Researcher: The target is LptC, the periplasmic protein of the LPS export ABC transporter, from Chlorobiales, and the binder is a nanobody. Each chain is numbered straight through from 1.
Target sequence: MKKTPFALLLLVFSTTFFACSSKDSRPKIQTTYIGDNAPVQETWNAEVTFSDSGRVKAILHIKHSAQYRRRNLDEREIDGGFRVDFYNRQGEFTTVLTAERAKIHPSNDMEAFENVVITSNDSTIVRTDYMKWSHNEQKISSNKFVTITKPNEVLRGYGFESDQNMKHYRIFRASGETTIEDDTK
Starting nanobody, the first baseline: QVQLQESGGGLVQAGGSLRLSCAASGSTLRLNVMGWYRQAPGKEREFVAGILILGKTNYADSVKGRFTISRDNDTVYLQMNSLKPEDTAVYYCAAALAVEDWGRFEPDYWGQGTQVTVSS

Structure prediction before any mutation:
Amino acid sequence: MKKTPFALLLLVFSTTFFACSSKDSRPKIQTTYIGDNAPVQETWNAEVTFSDSGRVKAILHIKHSAQYRRRNLDEREIDGGFRVDFYNRQGEFTTVLTAERAKIHPSNDMEAFENVVITSNDSTIVRTDYMKWSHNEQKISSNKFVTITKPNEVLRGYGFESDQNMKHYRIFRASGETTIEDDTK
Amino acid sequence: QVQLQESGGGLVQAGGSLRLSCAASGSTLRLNVMGWYRQAPGKEREFVAGILILGKTNYADSVKGRFTISRDNDTVYLQMNSLKPEDTAVYYCAAALAVEDWGRFEPDYWGQGTQVTVSS
Repeated sequence: MKKTPFALLLLVFSTTFFACSSKDSRPKIQTTYIGDNAPVQETWNAEVTFSDSGRVKAILHIKHSAQYRRRNLDEREIDGGFRVDFYNRQGEFTTVLTAERAKIHPSNDMEAFENVVITSNDSTIVRTDYMKWSHNEQKISSNKFVTITKPNEVLRGYGFESDQNMKHYRIFRASGETTIEDDTK
Repeated sequence: QVQLQESGGGLVQAGGSLRLSCAASGSTLRLNVMGWYRQAPGKEREFVAGILILGKTNYADSVKGRFTISRDNDTVYLQMNSLKPEDTAVYYCAAALAVEDWGRFEPDYWGQGTQVTVSS
């Protein structure tokens, strides 16, 4: 029913497509969404700043995200890798979270999947396959296997909870080993 | 999906300096560590230096005090001073998504390598 005229509308589109991102944005691209499983919006190479009272709390760097409307729920899915830079109340860059995929729920809770790595400015490194960020609690947690690596210590456990700046964390069912570093220069 | 491109290798006399650069492109957001390895003829590839995404560095004992690694987003540099003939090798840029052990990484991505030759 609707295809042929769309090719003629590419004439209008072609000017903006090749003319650099000057003016003819197509945020109203609806006909490229075929059926209920198509995203209603896609974003590539995005950066999103989260602030509280004028202070930057986090900066999210995304390769690709898509918004979906499914069964009355709006969900945003992230794939192709992403990074979250976390800042403390003094504005210091304290923690990085990276992973392959994520979901952002209507509640603003976030779940990260596949090769989740958290690196803190005190050289603590957390690895797991899953991490949840609770928006209301401002905490991160996992119910999966977690490895925590510090300069002289490796801890492993099943379960993890922390504040988002990694100042206070717990690991459950933990085991580990400690290496004494010789600091004789 | 990630490509690493080295530059800055060459021939230099002992005691001299070189600066290597490596630019990462593609899906770079998850590169939690970048660094350098090297391989001399007939020897195993060995770790030289690494830098975590938040700036912490680690060096092989053989280069401490002579080499300095630095990182600016997706570009990593290796400043090599007081070069010795034993530093002659192909230098490889390397990057990884995760770190398994402190001060060490298992690279997920490698560059093509750049030759450094230090003559006496």
Both the structures and the verdicts on binding here are computed, not measured. The first trial is W102T, in CDR3. What does the old side chain do?

Modeller: In the baseline, the nanobody's Trp102 lies against Ser123, Ile125 and Pro151 of the target. With threonine there, the design comes out far behind in the prediction, so the baseline stays. The model no longer places the complex reliably, which leaves no new contacts to read. A likely reason is that threonine is too small and lacks the aromatic surface that covered this patch.

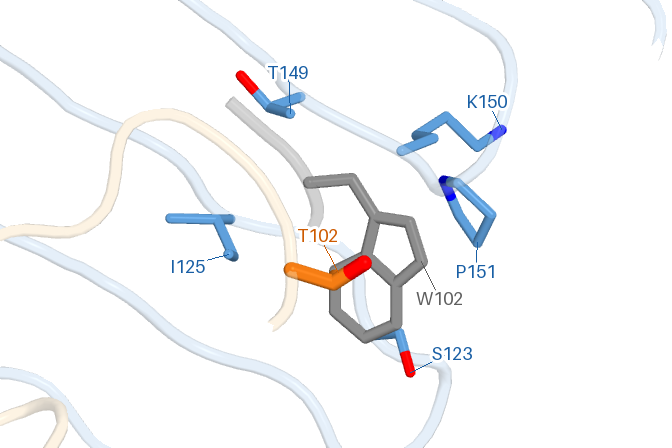
W102T in close-up, with the old tryptophan gray, the new threonine orange and the target's Ser123, Ile125, Thr149, Lys150 and Pro151 blue. Each close-up shows one of several predicted models, with close polar atoms joined by dashes; only those that persist from model to model count as bonds in the text.

Researcher: Next is A98Y, also in CDR3. What does the alanine touch?

Modeller: Ala98 of the nanobody rests on the target's Arg127. Predicted affinity decreases sharply with tyrosine, and the substitution is dropped. Again the predicted pose is too uncertain to interpret. Tyrosine is far bulkier than alanine, so crowding is a reasonable guess, though no contact confirms it.

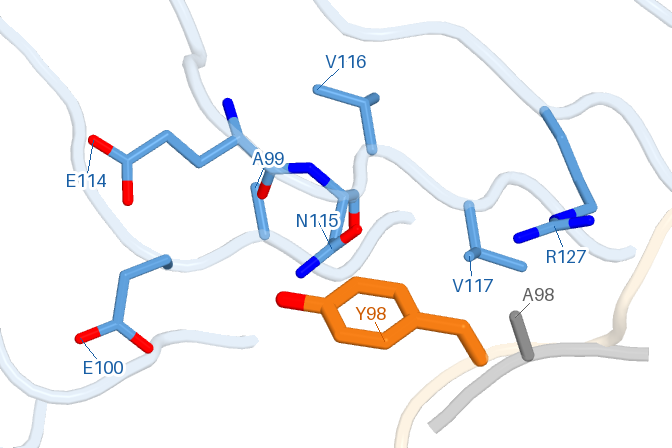
A98Y in close-up, with the target's Ala99, Glu100, Glu114, Asn115, Val116, Val117 and Arg127.

Researcher: What about S27L in CDR1, which swaps a small polar residue for a greasy one?

Modeller: Ser27 sits at the rim, with only a light touch on the target's Lys63. The leucine version is expected to be a much weaker binder, so the baseline is unchanged. The contacts don't explain so large a drop: the serine contributes little here, and the variant has no dependable pose.

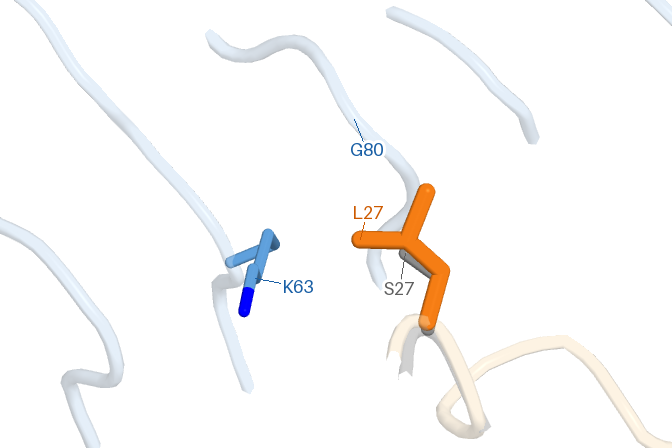
S27L in close-up, with the target's Lys63 and Gly80.

Researcher: R30F replaces a charged CDR1 residue with an aromatic one. What is at stake?

Modeller: The nanobody's Arg30 forms a salt bridge with Glu100 of the target and also packs against Gly81, Thr98, Ala99 and Glu100. Phenylalanine is predicted to diminish binding severely, and the arginine stays. The model finds no trustworthy arrangement for the variant. Phenylalanine cannot form the salt bridge, but whether that loss is the cause can't be read from this result.

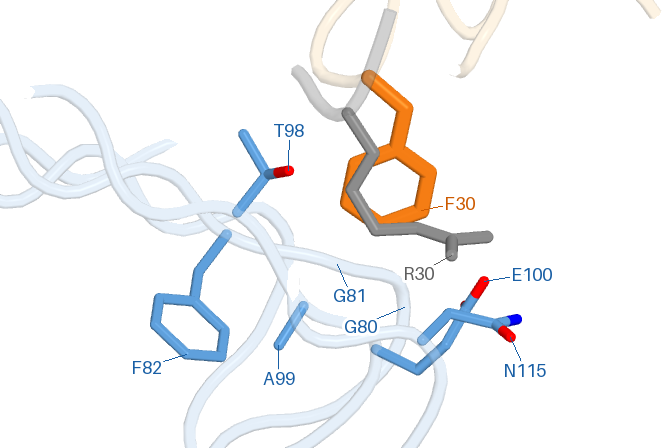
R30F in close-up, with the target's Gly80, Gly81, Phe82, Thr98, Ala99, Glu100 and Asn115.

Researcher: Position 27 again, now S27W. Does a large aromatic ring change the picture at the rim?

Modeller: The serine it replaces makes just that slight contact with the target's Lys63. Predicted affinity is essentially unchanged, so the baseline is kept. Trp27 does cover Ile62 and Lys63 of the target. Elsewhere, the backbone of the nanobody's Leu29 gains a hydrogen bond to the target's Arg83, and Trp102 gains one to the backbone of Ser123 as well as packing on Thr149. Meanwhile Arg30 loses its packing on the target's Ala99 and Glu100. Gains and losses may roughly cancel.

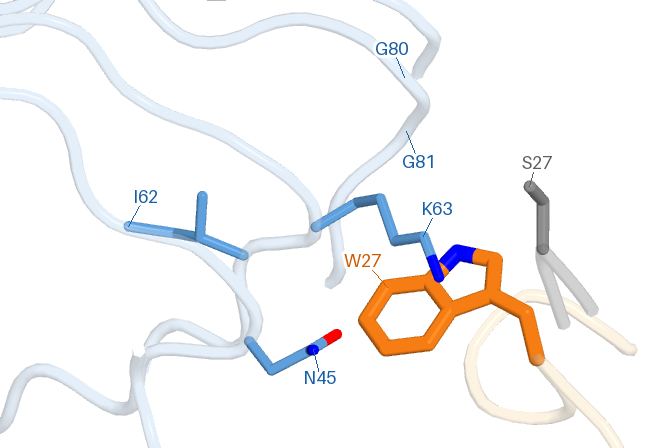
S27W in close-up, with the target's Asn45, Ile62, Lys63, Gly80 and Gly81.

Researcher: N32Q keeps the amide and lengthens the side chain by one carbon. What does the asparagine do in CDR1?

Modeller: Asn32 of the nanobody hydrogen-bonds to the target's Thr98 and packs on Val117. The glutamine design comes out ahead in the prediction and becomes the new baseline. Gln32 keeps the bond to Thr98, adds one to Thr119 and another to the backbone of Val117, and packs on both Thr98 and Val117. The extra length probably lets the same polar group reach more of the target.

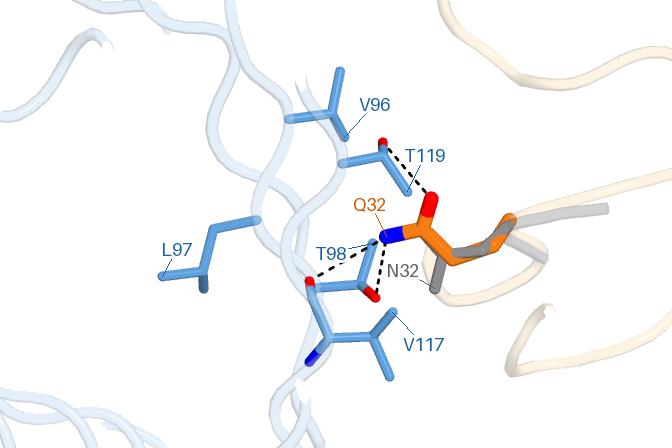
N32Q in close-up, with the target's Val96, Leu97, Thr98, Val117 and Thr119.

Researcher: With Gln32 in place, the next trial is V99P in CDR3. What does the valine contribute?

Modeller: Val99 packs on the target's Ile125. Proline is predicted to boost binding by a wide margin, and V99P joins N32Q in the baseline. Pro99 touches Thr119 as well as Ile125. The nanobody's Gln32 gains a hydrogen bond to the backbone of the target's Val96 and packing on Thr119, while Leu97 now reaches Asn115. There are costs: Arg30 no longer packs on Thr98 or Ala99, and the salt bridge from the nanobody's Glu100 to the target's Arg127 disappears. Proline's rigidity may hold the loop in a favorable shape, but that is an inference.

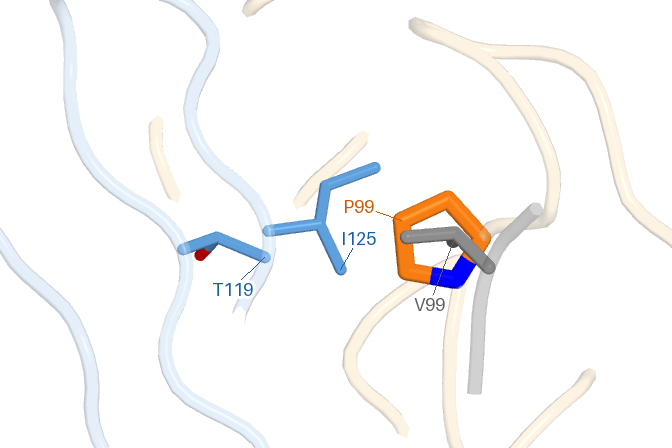
V99P in close-up, with the target's Thr119 and Ile125.

Researcher: Could proline also work at position 32, as Q32P?

Modeller: Gln32 now hydrogen-bonds to Thr98, Thr119 and the backbones of Val96 and Val117 on the target, and packs on Thr98, Val117 and Thr119. The proline variant falls far behind in the prediction, so Gln32 remains. No reliable pose comes with it. The likely problem is that proline's side chain has no polar group to replace those hydrogen bonds.

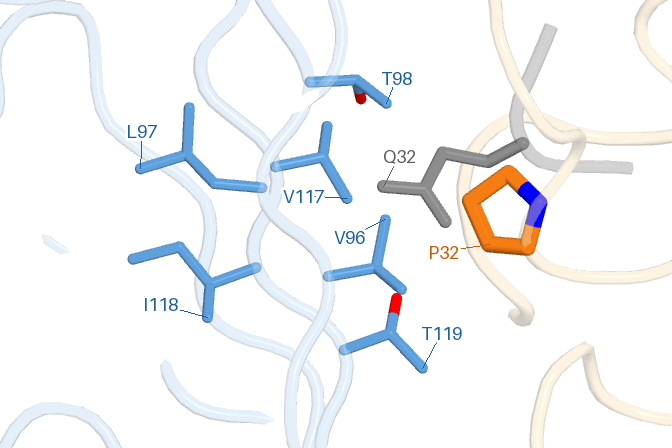
Q32P in close-up, with the target's Val96, Leu97, Thr98, Val117, Ile118 and Thr119.

Researcher: I53V is a gentle trim in CDR2. What does the isoleucine hold?

Modeller: Ile53 packs on the target's Arg83 and Val96. Modelled binding stays level, and the baseline keeps its isoleucine. Val53 touches the same pair, and the nanobody's Gln32 adds packing on Val96. Valine is only slightly smaller and just as nonpolar, which probably accounts for the match.

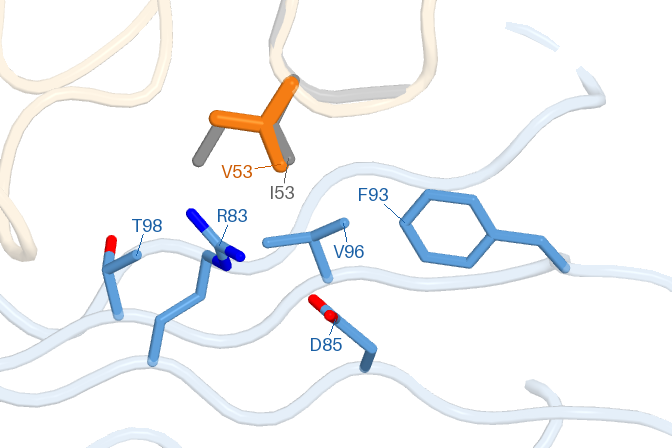
I53V in close-up, with the target's Arg83, Asp85, Phe93, Val96 and Thr98.

Researcher: D101E keeps the charge in CDR3 but lengthens the side chain. Does Asp101 do much?

Modeller: It only grazes the target's Ile125. Glutamate makes no real difference to the predicted affinity, and the substitution is not adopted. Glu101 has the same faint contact, as might be expected where charge is conserved and little touches the target.

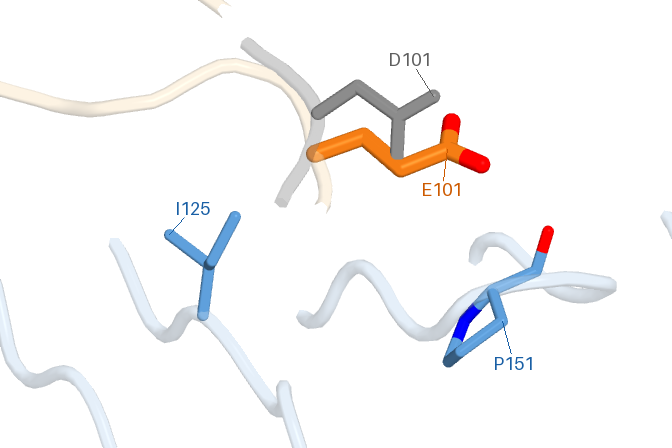
D101E in close-up, with the target's Ile125 and Pro151.

Researcher: R30M removes the charge at position 30 again, this time with a slender, flexible side chain. What does Arg30 hold in the current baseline?

Modeller: It keeps its salt bridge with the target's Glu100 and packs on Gly81 and Glu100. Methionine is expected to bind about as well, so the arginine is retained. Met30 lies against Gly81, Thr98, Ala99, Glu100 and Asn115 of the target, and the nanobody's Gln32 also packs on Val96. The broader packing may compensate for the lost charge pair. It also suggests that losing the charge cannot by itself explain the steep drop with phenylalanine.

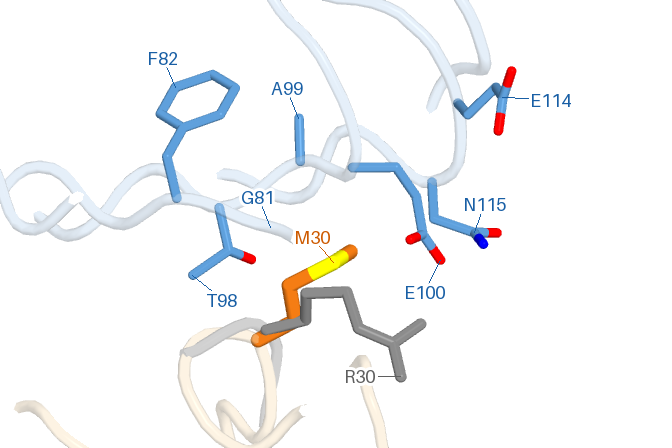
R30M in close-up, with the target's Gly81, Phe82, Thr98, Ala99, Glu100, Glu114 and Asn115.

Researcher: Q32H offers another polar side chain at position 32. Which of the glutamine's contacts are in play?

Modeller: Its hydrogen bonds to the target's Thr98, Thr119 and the backbones of Val96 and Val117, plus its packing on Thr98, Val117 and Thr119. The histidine design is predicted to be a weaker binder, and glutamine stays. His32 keeps most of those bonds and packs more widely, adding Val96 and Ile118, but it loses the bond to Val96's backbone. Nearby, Arg30 regains packing on the target's Thr98 and Ala99, while Leu29 leaves Gly81 and Leu97 leaves Asn115. The missing hydrogen bond is one plausible cost.

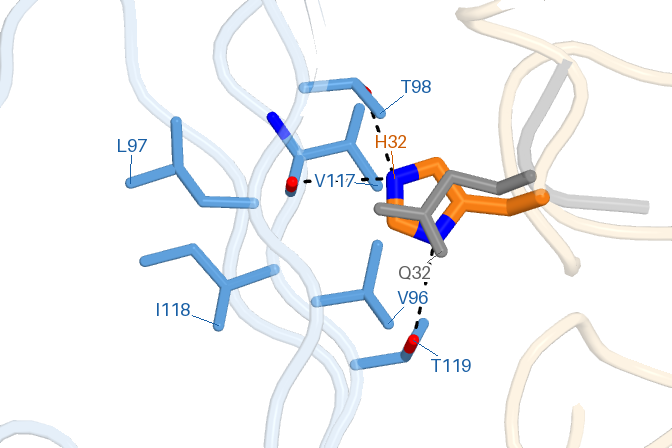
Q32H in close-up, with the target's Val96, Leu97, Thr98, Val117, Ile118 and Thr119.

Researcher: Back to position 102 with W102Y, which trades one aromatic for another. What does the tryptophan touch now?

Modeller: Thr119, Ser123 and Ile125 on the target. The tyrosine version performs on a par with the baseline in the prediction, so Trp102 stays. Tyr102 packs on Ser123 and Pro151 instead, and the nanobody's Arg30 picks up Ala99. Keeping an aromatic ring is probably what makes this swap tolerable when threonine is not.

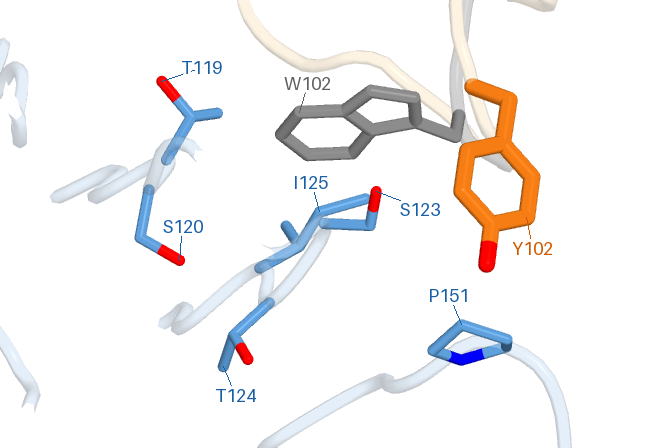
W102Y in close-up, with the target's Thr119, Ser120, Ser123, Thr124, Ile125 and Pro151.

Researcher: L54T puts a smaller, more polar residue in CDR2. What does the leucine cover?

Modeller: Leu54 packs along the target's Phe93, Thr94, Thr95, Val96, Thr119 and Ser120. Predicted affinity drops steeply with threonine, and the leucine is kept. Thr54 reaches only Phe93 and Thr119. Gln32 also loses its bond to Val96's backbone and its packing on Thr119, and Leu97 loses Asn115. New contacts from the nanobody's Arg30 to Thr98, Lys56 to Ser123 and Trp102 to Pro151 don't make up for it. Lost nonpolar surface is the likeliest reason.

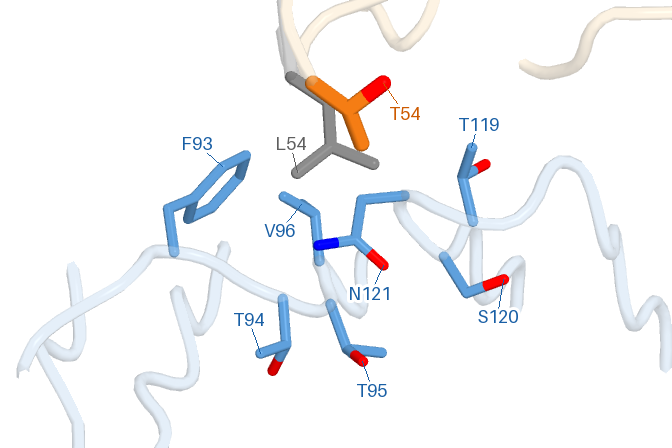
L54T in close-up, with the target's Phe93, Thr94, Thr95, Val96, Thr119, Ser120 and Asn121.

Researcher: And S27T, a small step at the rim?

Modeller: In this baseline, the side chain of Ser27 hydrogen-bonds to the backbone of the target's Gly80. Threonine neither helps nor hurts in the prediction, and serine stays. Thr27 packs on Gly80 without that hydrogen bond, so the bond seems to matter little.

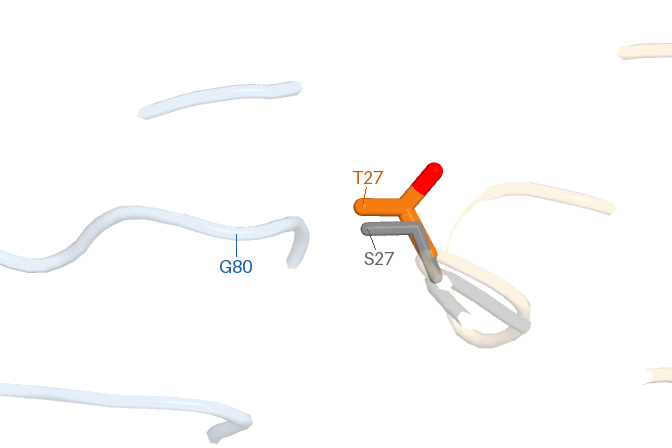
S27T in close-up, with the target's Gly80.

Researcher: Which design stands at the end?

Modeller: The one carrying N32Q and V99P together, which is predicted to be a far stronger binder than the starting nanobody.
Final nanobody: QVQLQESGGGLVQAGGSLRLSCAASGSTLRLQVMGWYRQAPGKEREFVAGILILGKTNYADSVKGRFTISRDNDTVYLQMNSLKPEDTAVYYCAAALAPEDWGRFEPDYWGQGTQVTVSS

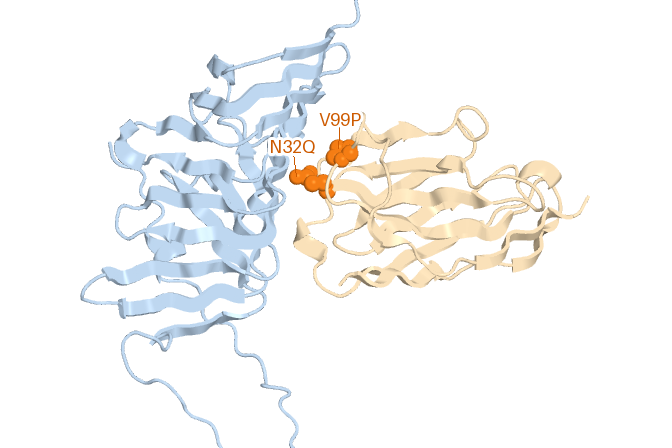
The whole final complex, with the target pale blue, the nanobody pale orange and the side chains that differ from the start shown as orange spheres.

Researcher: So what does this target want from a binder?

Modeller: The predictions favor a nonpolar CDR2 tip, a polar reach from CDR1 and a shaped, partly aromatic CDR3. At position 54, leucine's broad packing over the target's Phe93 to Val96 strand is worth protecting; threonine gives too much away. Position 53 accepts isoleucine or valine.

Position 32 wants a side chain that is both long enough and able to hydrogen-bond around the target's Thr98, Val117 and Thr119. Glutamine is favored over asparagine and histidine, and proline is the one to avoid.

In CDR3, proline is strongly favored over valine at 99, beside the target's Thr119 and Ile125. Position 102 needs an aromatic, either tryptophan or tyrosine, and position 98 is best left small.

Researcher: And the positions with mixed results?

Modeller: Position 30 accepts arginine or methionine but not phenylalanine, so the salt bridge to the target's Glu100 looks useful rather than essential. Position 27 tolerates serine, threonine and tryptophan; leucine fares badly there for reasons the contacts don't show. Position 101 hardly matters for an aspartate-to-glutamate change. Leu29 packs on the target from His61 to Lys63 and on Gly81 and Phe82, but with no substitution tried there, its importance remains a guess.